Designing a minibinder against the putative sugar kinase YdjH

The target is the putative sugar kinase YdjH from Stappiaceae: MPTVICAGLITLDAVYDLDAYPQEGSKVRASSARLLPGGGALLAATTIARLGGTARLAGAIGDDLFGQYLRGQMTRRGIDDALVQTLRGEATAHSAIFVTADGERTIVNQRPDHLRDMKLTADVPEFDVVLADTRCCNLAIELFAMANQQGRPAVLDGEAPLPRDLLPFVSHLALSEQGLADFGGKSLSGIAAQNQCWACATRGAAEVQIHDGSTIAPPQVKSLDTLGAGDVWHGAFAFALGDGLNEPDAVEFANTSAALFVSRIGEERFPTYDEVQEKLEN

The starting minibinder has 89 residues: GREAAVKAFDEFQNADTSPTDDEKKGPSTFAAALIQLQIVYNAASAGDFTDEEIREIIAALKEKAKTADPELAEQINNLIRMLQDILNS

Structure prediction before any mutation:
Amino acid sequence: MPTVICAGLITLDAVYDLDAYPQEGSKVRASSARLLPGGGALLAATTIARLGGTARLAGAIGDDLFGQYLRGQMTRRGIDDALVQTLRGEATAHSAIFVTADGERTIVNQRPDHLRDMKLTADVPEFDVVLADTRCCNLAIELFAMANQQGRPAVLDGEAPLPRDLLPFVSHLALSEQGLADFGGKSLSGIAAQNQCWACATRGAAEVQIHDGSTIAPPQVKSLDTLGAGDVWHGAFAFALGDGLNEPDAVEFANTSAALFVSRIGEERFPTYDEVQEKLEN
Amino acid sequence: GREAAVKAFDEFQNADTSPTDDEKKGPSTFAAALIQLQIVYNAASAGDFTDEEIREIIAALKEKAKTADPELAEQINNLIRMLQDILNS
């Protein structure tokens, strides 16, 4: 089973279910509220741990109660938090997410200042793959450089805005719809050639486009909750690469993992390895 | 600031946390409490409370922890330790 370093955003998301978006200045009562550990790196690490891999999380939390809670959640999920930095005098990244009855989402977030400039401060244990988002750019560059030196995959969760300083260090560029649009209409094959990397583009339930022109469709499922699906996809993709799958098979594994995740509610949303394999066989 | 933290702590202390129905006790109650406690910590960490006020907050937190469910009690105790660290710095 692979060891994956997940580098990037760690956040605590407060999700409020509302009948309608509040009028300015009003006081409204949510029909329900959830407090969800979030952020691309944390959700990817959770995915890898649930699949039976070793997940090492790299990122930042504040020296506050939210940060303490998130470390407890990392431990409960079997995530190695040795590379998680506690930033003195900073608040943990957090979001308020308002979900209205029509399914629309409004997000207000706050993040530590200079998160992009944070650097690695500890010795890095052994790993098979590095997966990073775009939120902790300097941390990602340091870890990707190590992956390159060791001939190991450096996988970018390519969301917008995409710092170009990352690209020389990326072996696998997994672009969201917005991440692809950030390249101003360049083709996926052109992006891959220019950056000498493997590249794909994801778009929700639509097929994944690979830079060689092929496509891979996800399995059809009844979608119950799509929040975090992209982060699960990237975590499962990195896991599959580290487990020795080639890129098309890793895309199929990631598609299936994300499909199972969005078809579920609650704490058991993250699929096990056996669940993904069973779904792939059927 | 201080004013928001005083309001958050007052709401936290006055919240009815003795549910007999799992639906009423669910994540929304825990989520609200954790957010209120975070606001209190932010104000204390910023120096908005005197040492005497922090000691009063700790005393109230200890009483609240006696009746809180285990998950919330854990977070209350985390906050108590963090506030004690401020007093000792």
């Amino acid at each position: 089973m692979p060891t994956v370093i997940c580098a990037g955003l760690i956040t605590l998301d407060a999700v409020y279910d509302l009948d309608a978006y509040p009028q300015e200045g009003s006081k409204v009562r949510a029909s329900s509220a959830r407090l969800l550990p979030g952020g691309g790196a944390l959700l990817a690490a959770t995915t890898i741990a649930r699949l039976g891999g070793t997940a090492r999380l790299a990122g930042a939390i504040g020296d506050d109660l939210f940060g303490q809670y998130l470390r407890g959640q990392m431990t409960r999920r079997g995530i190695d938090d040795a590379l998680v930095q506690t930033l003195r005098g900073e608040a943990t990244a957090h979001s308020a997410i308002f979900v209205t009855a029509d399914g629309e989402r409004t997000i207000v977030n706050q993040r530590p200042d200079h998160l992009r400039d944070m650097k690695l401060t500890a010795d890095v244990p052994e790993f098979d793959v590095v997966l990073a988002d775009t939120r902790c750019c300097n941390l990602a560059i340091e870890l990707f450089a190590m992956a390159n030196q060791q001939g190991r995959p450096a996988v970018l969760d390519g969301e917008a805005p995409l710092p170009r300083d990352l690209l020389p260090f990326v072996s696998h560029l997994a672009l969201s719809e917005q991440g692809l649009a950030d390249f101003g209409g360049k083709s996926l094959s052109g992006i891959a050639a220019q950056n000498q990397c493997w590249a794909c583009a994801t778009r929700g339930a639509a097929e994944v486009q690979i830079h060689d022109g092929s496509t891979i469709a996800p399995p059809q499922v009844k979608s119950l909750d799509t929040l975090g699906a992209g982060d699960v996809w990237h975590g499962a993709f990195a896991f599959a690469l580290g487990d020795g799958l080639n890129e098309p098979d890793a895309v199929e594994f990631a598609n299936t993992s994300a499909a199972l995740f969005v078809s579920r509610i609650g704490e058991e949303r993250f699929p096990t390895y056996d669940e993904v394999q069973e779904k792939l066989e059927n | 600031g201080r004013e928001a933290a005083v309001k958050a702590f007052d709401e936290f202390q006055n919240a009815d946390t003795s549910p007999t129905d799992d639906e009423k006790k669910g994540p929304s109650t825990f989520a609200a409490a954790l957010i209120q406690l975070q606001i209190v910590y932010n104000a204390a960490s910023a120096g908005d409370f005197t040492d005497e006020e922090i000691r009063e907050i700790i005393a109230a937190l200890k009483e609240k922890a006696k009746t809180a469910d285990p998950e919330l009690a854990e977070q209350i105790n985390n906050l108590i330790r963090m506030l004690q660290d401020i007093l000792n710095s």

Every structure and outcome here is a model's prediction rather than an experimental result.

If you try the swaps P27F, F30M, Q38F and Q75N in the starting binder, our first baseline, what do you anticipate for binding? A large predicted decline. Binder Q38 normally hydrogen-bonds to target D64 and the backbone of L65 and F66, which a phenylalanine side chain cannot do. That loss is a plausible cause, but the swaps come together and the variant has no reliable placement to inspect.

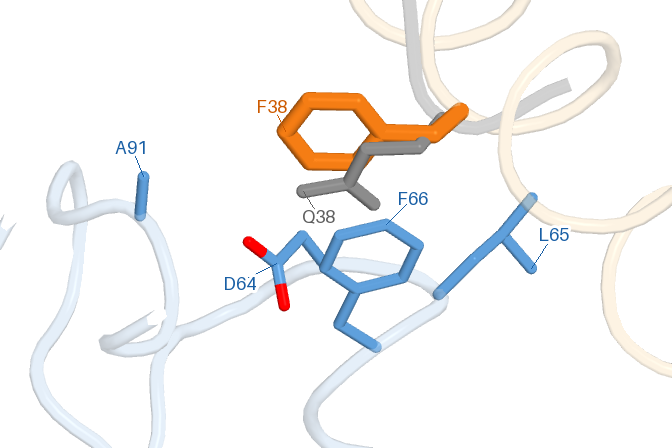
Q38F, with the old side chain in gray, the new one in orange and target D64, L65, F66 and A91 in blue. These views use one predicted model apiece and draw its polar contacts as dashes; the text goes by what most predictions agree on, which may be fewer bonds.

Does a variant with F30M, A31F, Q75N and M82L outperform the baseline? No, it is predicted to underperform badly. Binder F31 reaches beyond target L35 to A14, Y16, A33 and R34, but binder position 30 loses target Y69, and binder L34 loses target F66. The added bulk may unseat neighboring packing.

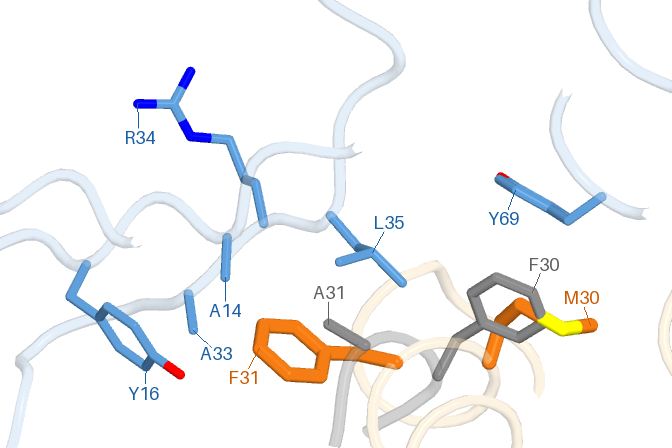
A31F and F30M beside target A14, Y16, A33, R34, L35 and Y69.

Do P27V, Y41W, E74L and N78A make this a better binder? No, a worse one by prediction. Binder W41 keeps the tyrosine's contacts with target D63 and D64, and binder A78 rests against target Q68. However, V27 gives up the proline's packing against target R34, and L74 loses a faint contact with target R76. Either loss could contribute.

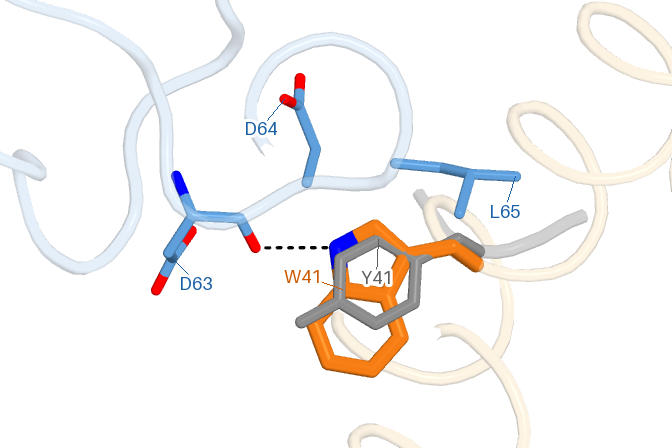
Y41W beside target D63, D64 and L65.

What is the expected outcome of S45R? Binding is likely comparable to the baseline. The serine has no lasting target contact, while the arginine hydrogen-bonds to the backbone of target D63. That bond apparently adds little, and the swap is not kept.

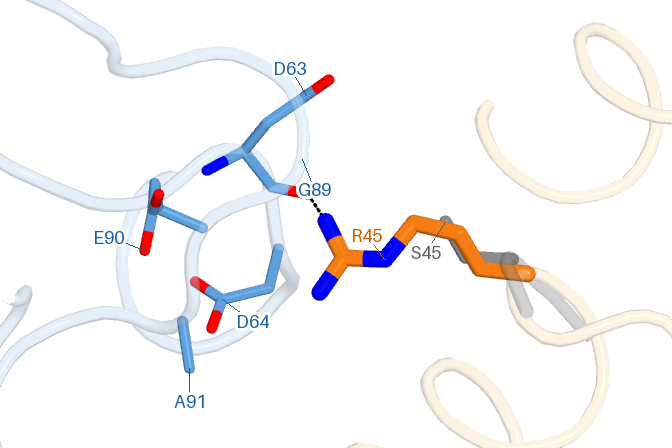
S45R beside target D63, D64, G89, E90 and A91.

Do S28Y, L37V, Y41N and Q75L strengthen or weaken the complex? They weaken the modelled complex greatly, leaving no dependable arrangement. In the baseline, binder L37 lies against target L65, Y41 reaches target D63 and D64, and S28 bonds backbone to backbone with target A33. Shorter side chains at 37 and 41 may fall short, while tyrosine at 28 may crowd a close approach.

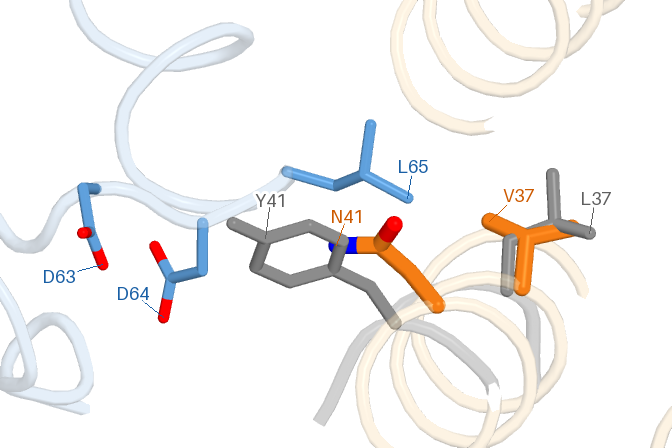
Y41N and L37V beside target D63, D64 and L65.

If we introduce L37V and Y41R, should we expect improvement? No, expect a steep decline, with no trustworthy docking. Arginine might seem suited to the target's acidic D63 and D64, but it replaces a ring that packs there, while valine shortens the binder's reach toward target L65. Charge apparently cannot make up for these changes in shape.

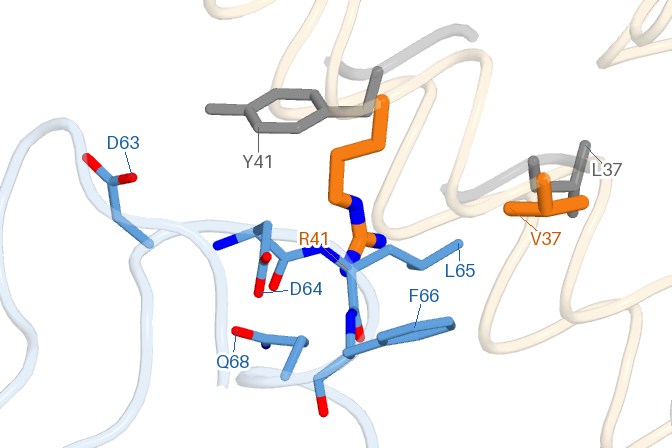
Y41R and L37V laid onto the earlier design's pose, with target D63, D64, L65, F66 and Q68.

What would you anticipate from F30V, A31M, Y41F and L79I? A large decline in predicted binding, with the binder's position unresolved. Shrinking F30 may cost its contact with target Y69, and enlarging A31 may crowd target L35. This echoes the second step, though neither isolates a cause.

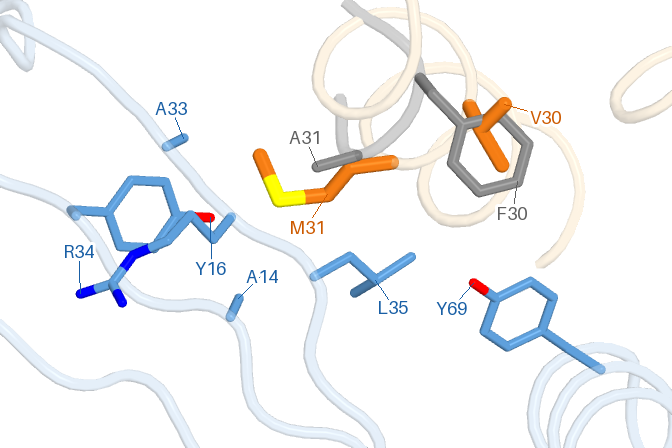
A31M and F30V beside target A14, Y16, A33, R34, L35 and Y69.

Does the N42E and E74D variant outperform the baseline? No, they are predicted to perform alike. Binder E42 brings a negative charge near target D64, and D74 loses the glancing contact with target R76. Both changes seem tolerated, but neither is kept.

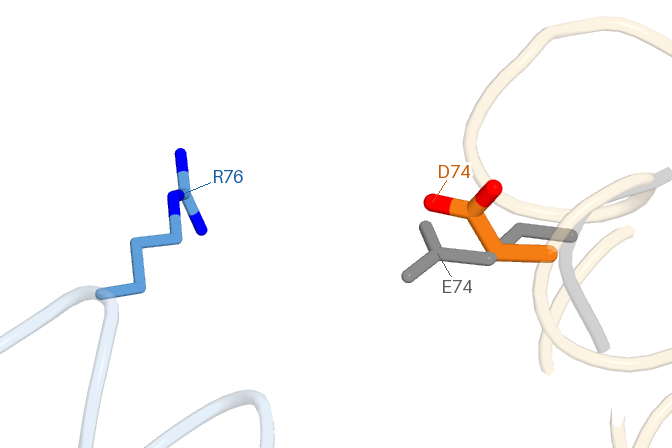
E74D with target R76.

Do L34F, L37M, Q38Y and E74V make a better binder? No, a far worse one in the model, which cannot place it reliably. Binder L34 normally nestles among target L35, L65, F66 and Y69, next to the hydrogen bonds of binder Q38. Aromatic rings may be too large for these closely fitted sites.

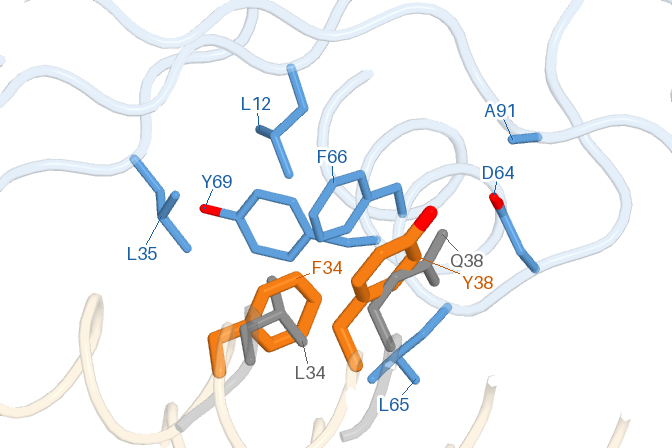
L34F and Q38Y beside target L12, L35, D64, L65, F66 and Y69.

How should Y41F with S45R compare with the baseline? Predicted binding improves, and this becomes the new baseline. Binder F41 gives up the hydrogen bond to the target D63 backbone but still lies against D64, while binder R45 forms a salt bridge with target D63. Since S45R alone changes little, removing the hydroxyl appears to matter, perhaps by letting arginine approach the acidic side chain.

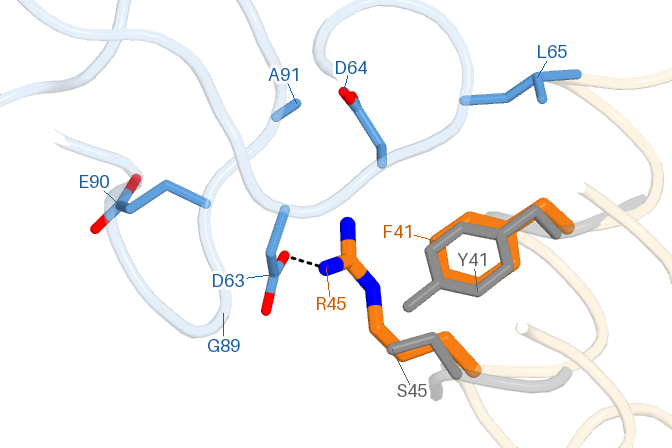
Y41F and S45R beside target D63, D64, L65, G89, E90 and A91.

Do L34A, I35A, F41N and R45Y strengthen or weaken the complex? They are predicted to weaken it severely, and no clear binding mode emerges. The alanines trim side chains that cover target L35 and its hydrophobic neighbors, while the other swaps remove the ring against target D64 and the charge paired with D63. Too much support probably disappears at once.

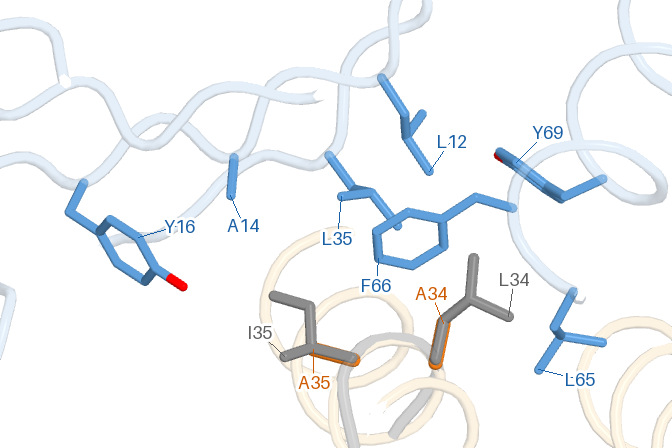
L34A and I35A laid onto the earlier design's pose, with target residues including L35, L65, F66 and Y69.

If we introduce F41Y and N78V, should the binder improve? No, expect a decline. Binder Y41 still rests on target D64, V78 turns light contact with target L65 and Q68 into packing, and R45 gains a bond to the target D63 backbone. These contacts do not explain the decline, though it fits a preference for phenylalanine alongside R45.

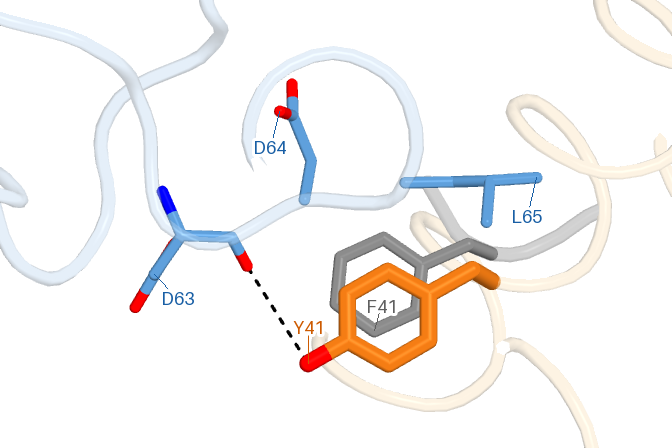
F41Y beside target D63, D64 and L65.

If you try L72I, what outcome do you anticipate? A predicted improvement, which joins the baseline. Neither side chain makes steady contact with the target. Elsewhere, binder S28 gains a hydrogen bond to the target A33 backbone and binder N78 gains one to target Q68, while binder M82 loses its packing with that glutamine. The effect seems indirect, perhaps an adjustment in how the binder's helices sit.

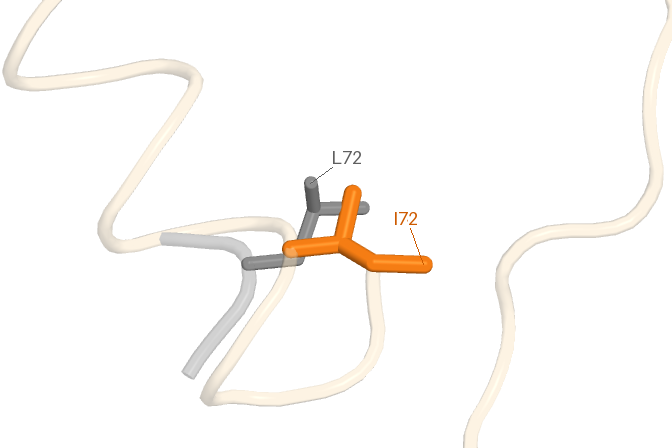
L72I, with no target residue close enough to draw.

Does the D21E and R81K variant outperform the baseline? No, computed binding is about the same, so the baseline stays. Both swaps preserve charge, and binder loop position 21 has no steady target contact either way. K81 no longer grazes target Q68, and binder F30 loses contact with target L35, apparently at little cost.

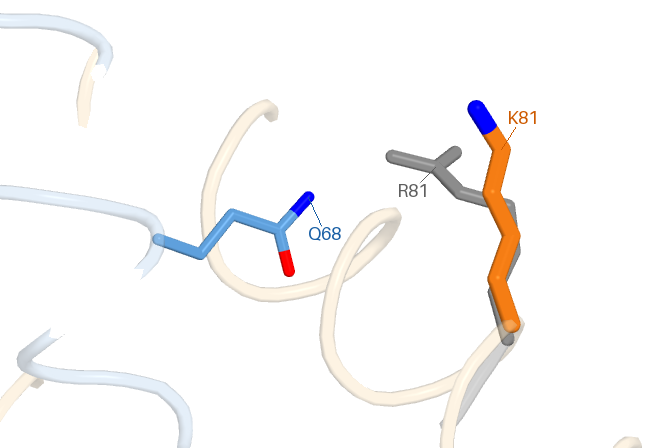
R81K with target Q68.

Do L34A and Q75E make this a better binder? No, it is predicted to be worse. Alanine only brushes target L35, L65 and F66, where leucine packs firmly. Binder E75 settles against target Y69, but binder N78 loses its bond to target Q68. The emptied hydrophobic site is a likely contributor.

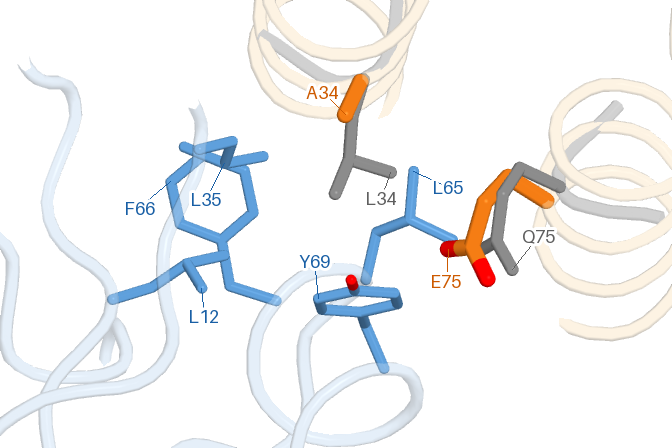
L34A and Q75E beside target L12, L35, L65, F66 and Y69.

What is the expected outcome of Q13N, E23P, P27D and R81K? Binding is predicted to improve, and all four enter the baseline. Binder P27 only grazes target A33 in the preceding design, whereas D27 lies against target R34, an acid beside a base. Binder N13, P23 and K81 make no steady target contact, and F30 again loses target L35. Charge pairing may help, as may proline early in the second helix, but no single swap can take the credit.

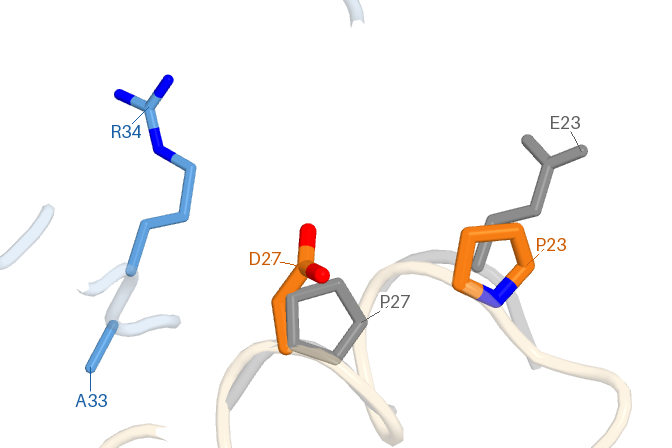
P27D and E23P with target A33 and R34.

Do L34R and L79W strengthen or weaken the complex? They weaken it sharply in the prediction, leaving no credible placement. Arginine at binder position 34 would push a charge into the target's hydrophobic patch, and tryptophan adds bulk where binder L79 only skims target L65. Either could disrupt the fit.

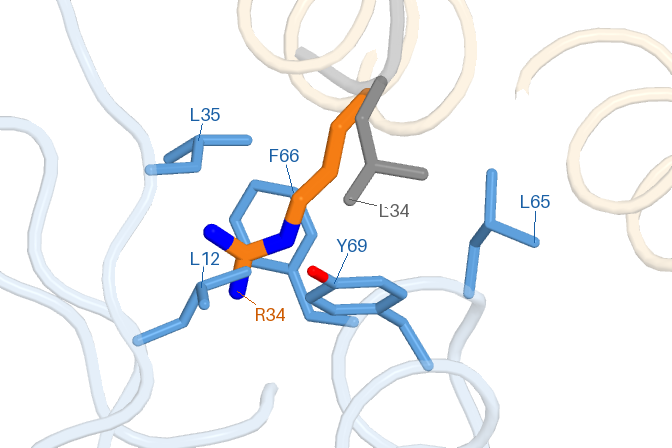
L34R laid onto the earlier design's pose, with target L12, L35, L65, F66 and Y69.

The best design carries Q13N, E23P, P27D, Y41F, S45R, L72I and R81K. It has a confidently modelled interface and is predicted to bind far better than the start: GREAAVKAFDEFNNADTSPTDDPKKGDSTFAAALIQLQIVFNAARAGDFTDEEIREIIAALKEKAKTADPEIAEQINNLIKMLQDILNS

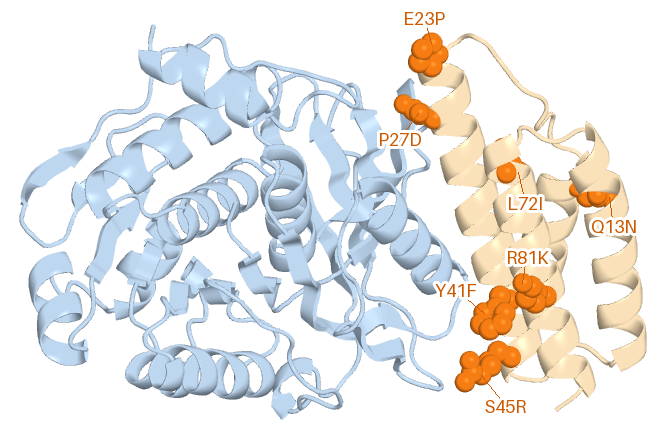
The final complex, with the target in pale blue, the binder in pale orange and side chains that differ from the start as orange spheres.

The predictions favor a binder whose second helix covers the target's hydrophobic patch of L35, L65, F66 and Y69. On the binder, that means leucine at 34, flanked by aromatic F30, small A31 and aliphatic I35 and L37. Toward one end, Q38 hydrogen-bonds to target D64 and the adjoining backbone, F41 lays a ring on target D64, and R45 pairs with target D63. Toward the other, small S28 bonds to target A33 and acidic D27 meets target R34. The fourth helix adds Q75 against target Y69, polar N78 at target Q68 and M82 against target D64 and L65, with I72 apparently helping indirectly.

The predictions disfavor designs that shrink, enlarge or charge binder position 34, put a ring at 38, add bulk at 31, shorten 37, or remove the rings at 30 and 41. Those warnings all come from combined swaps, so they apply most firmly to the combinations tried.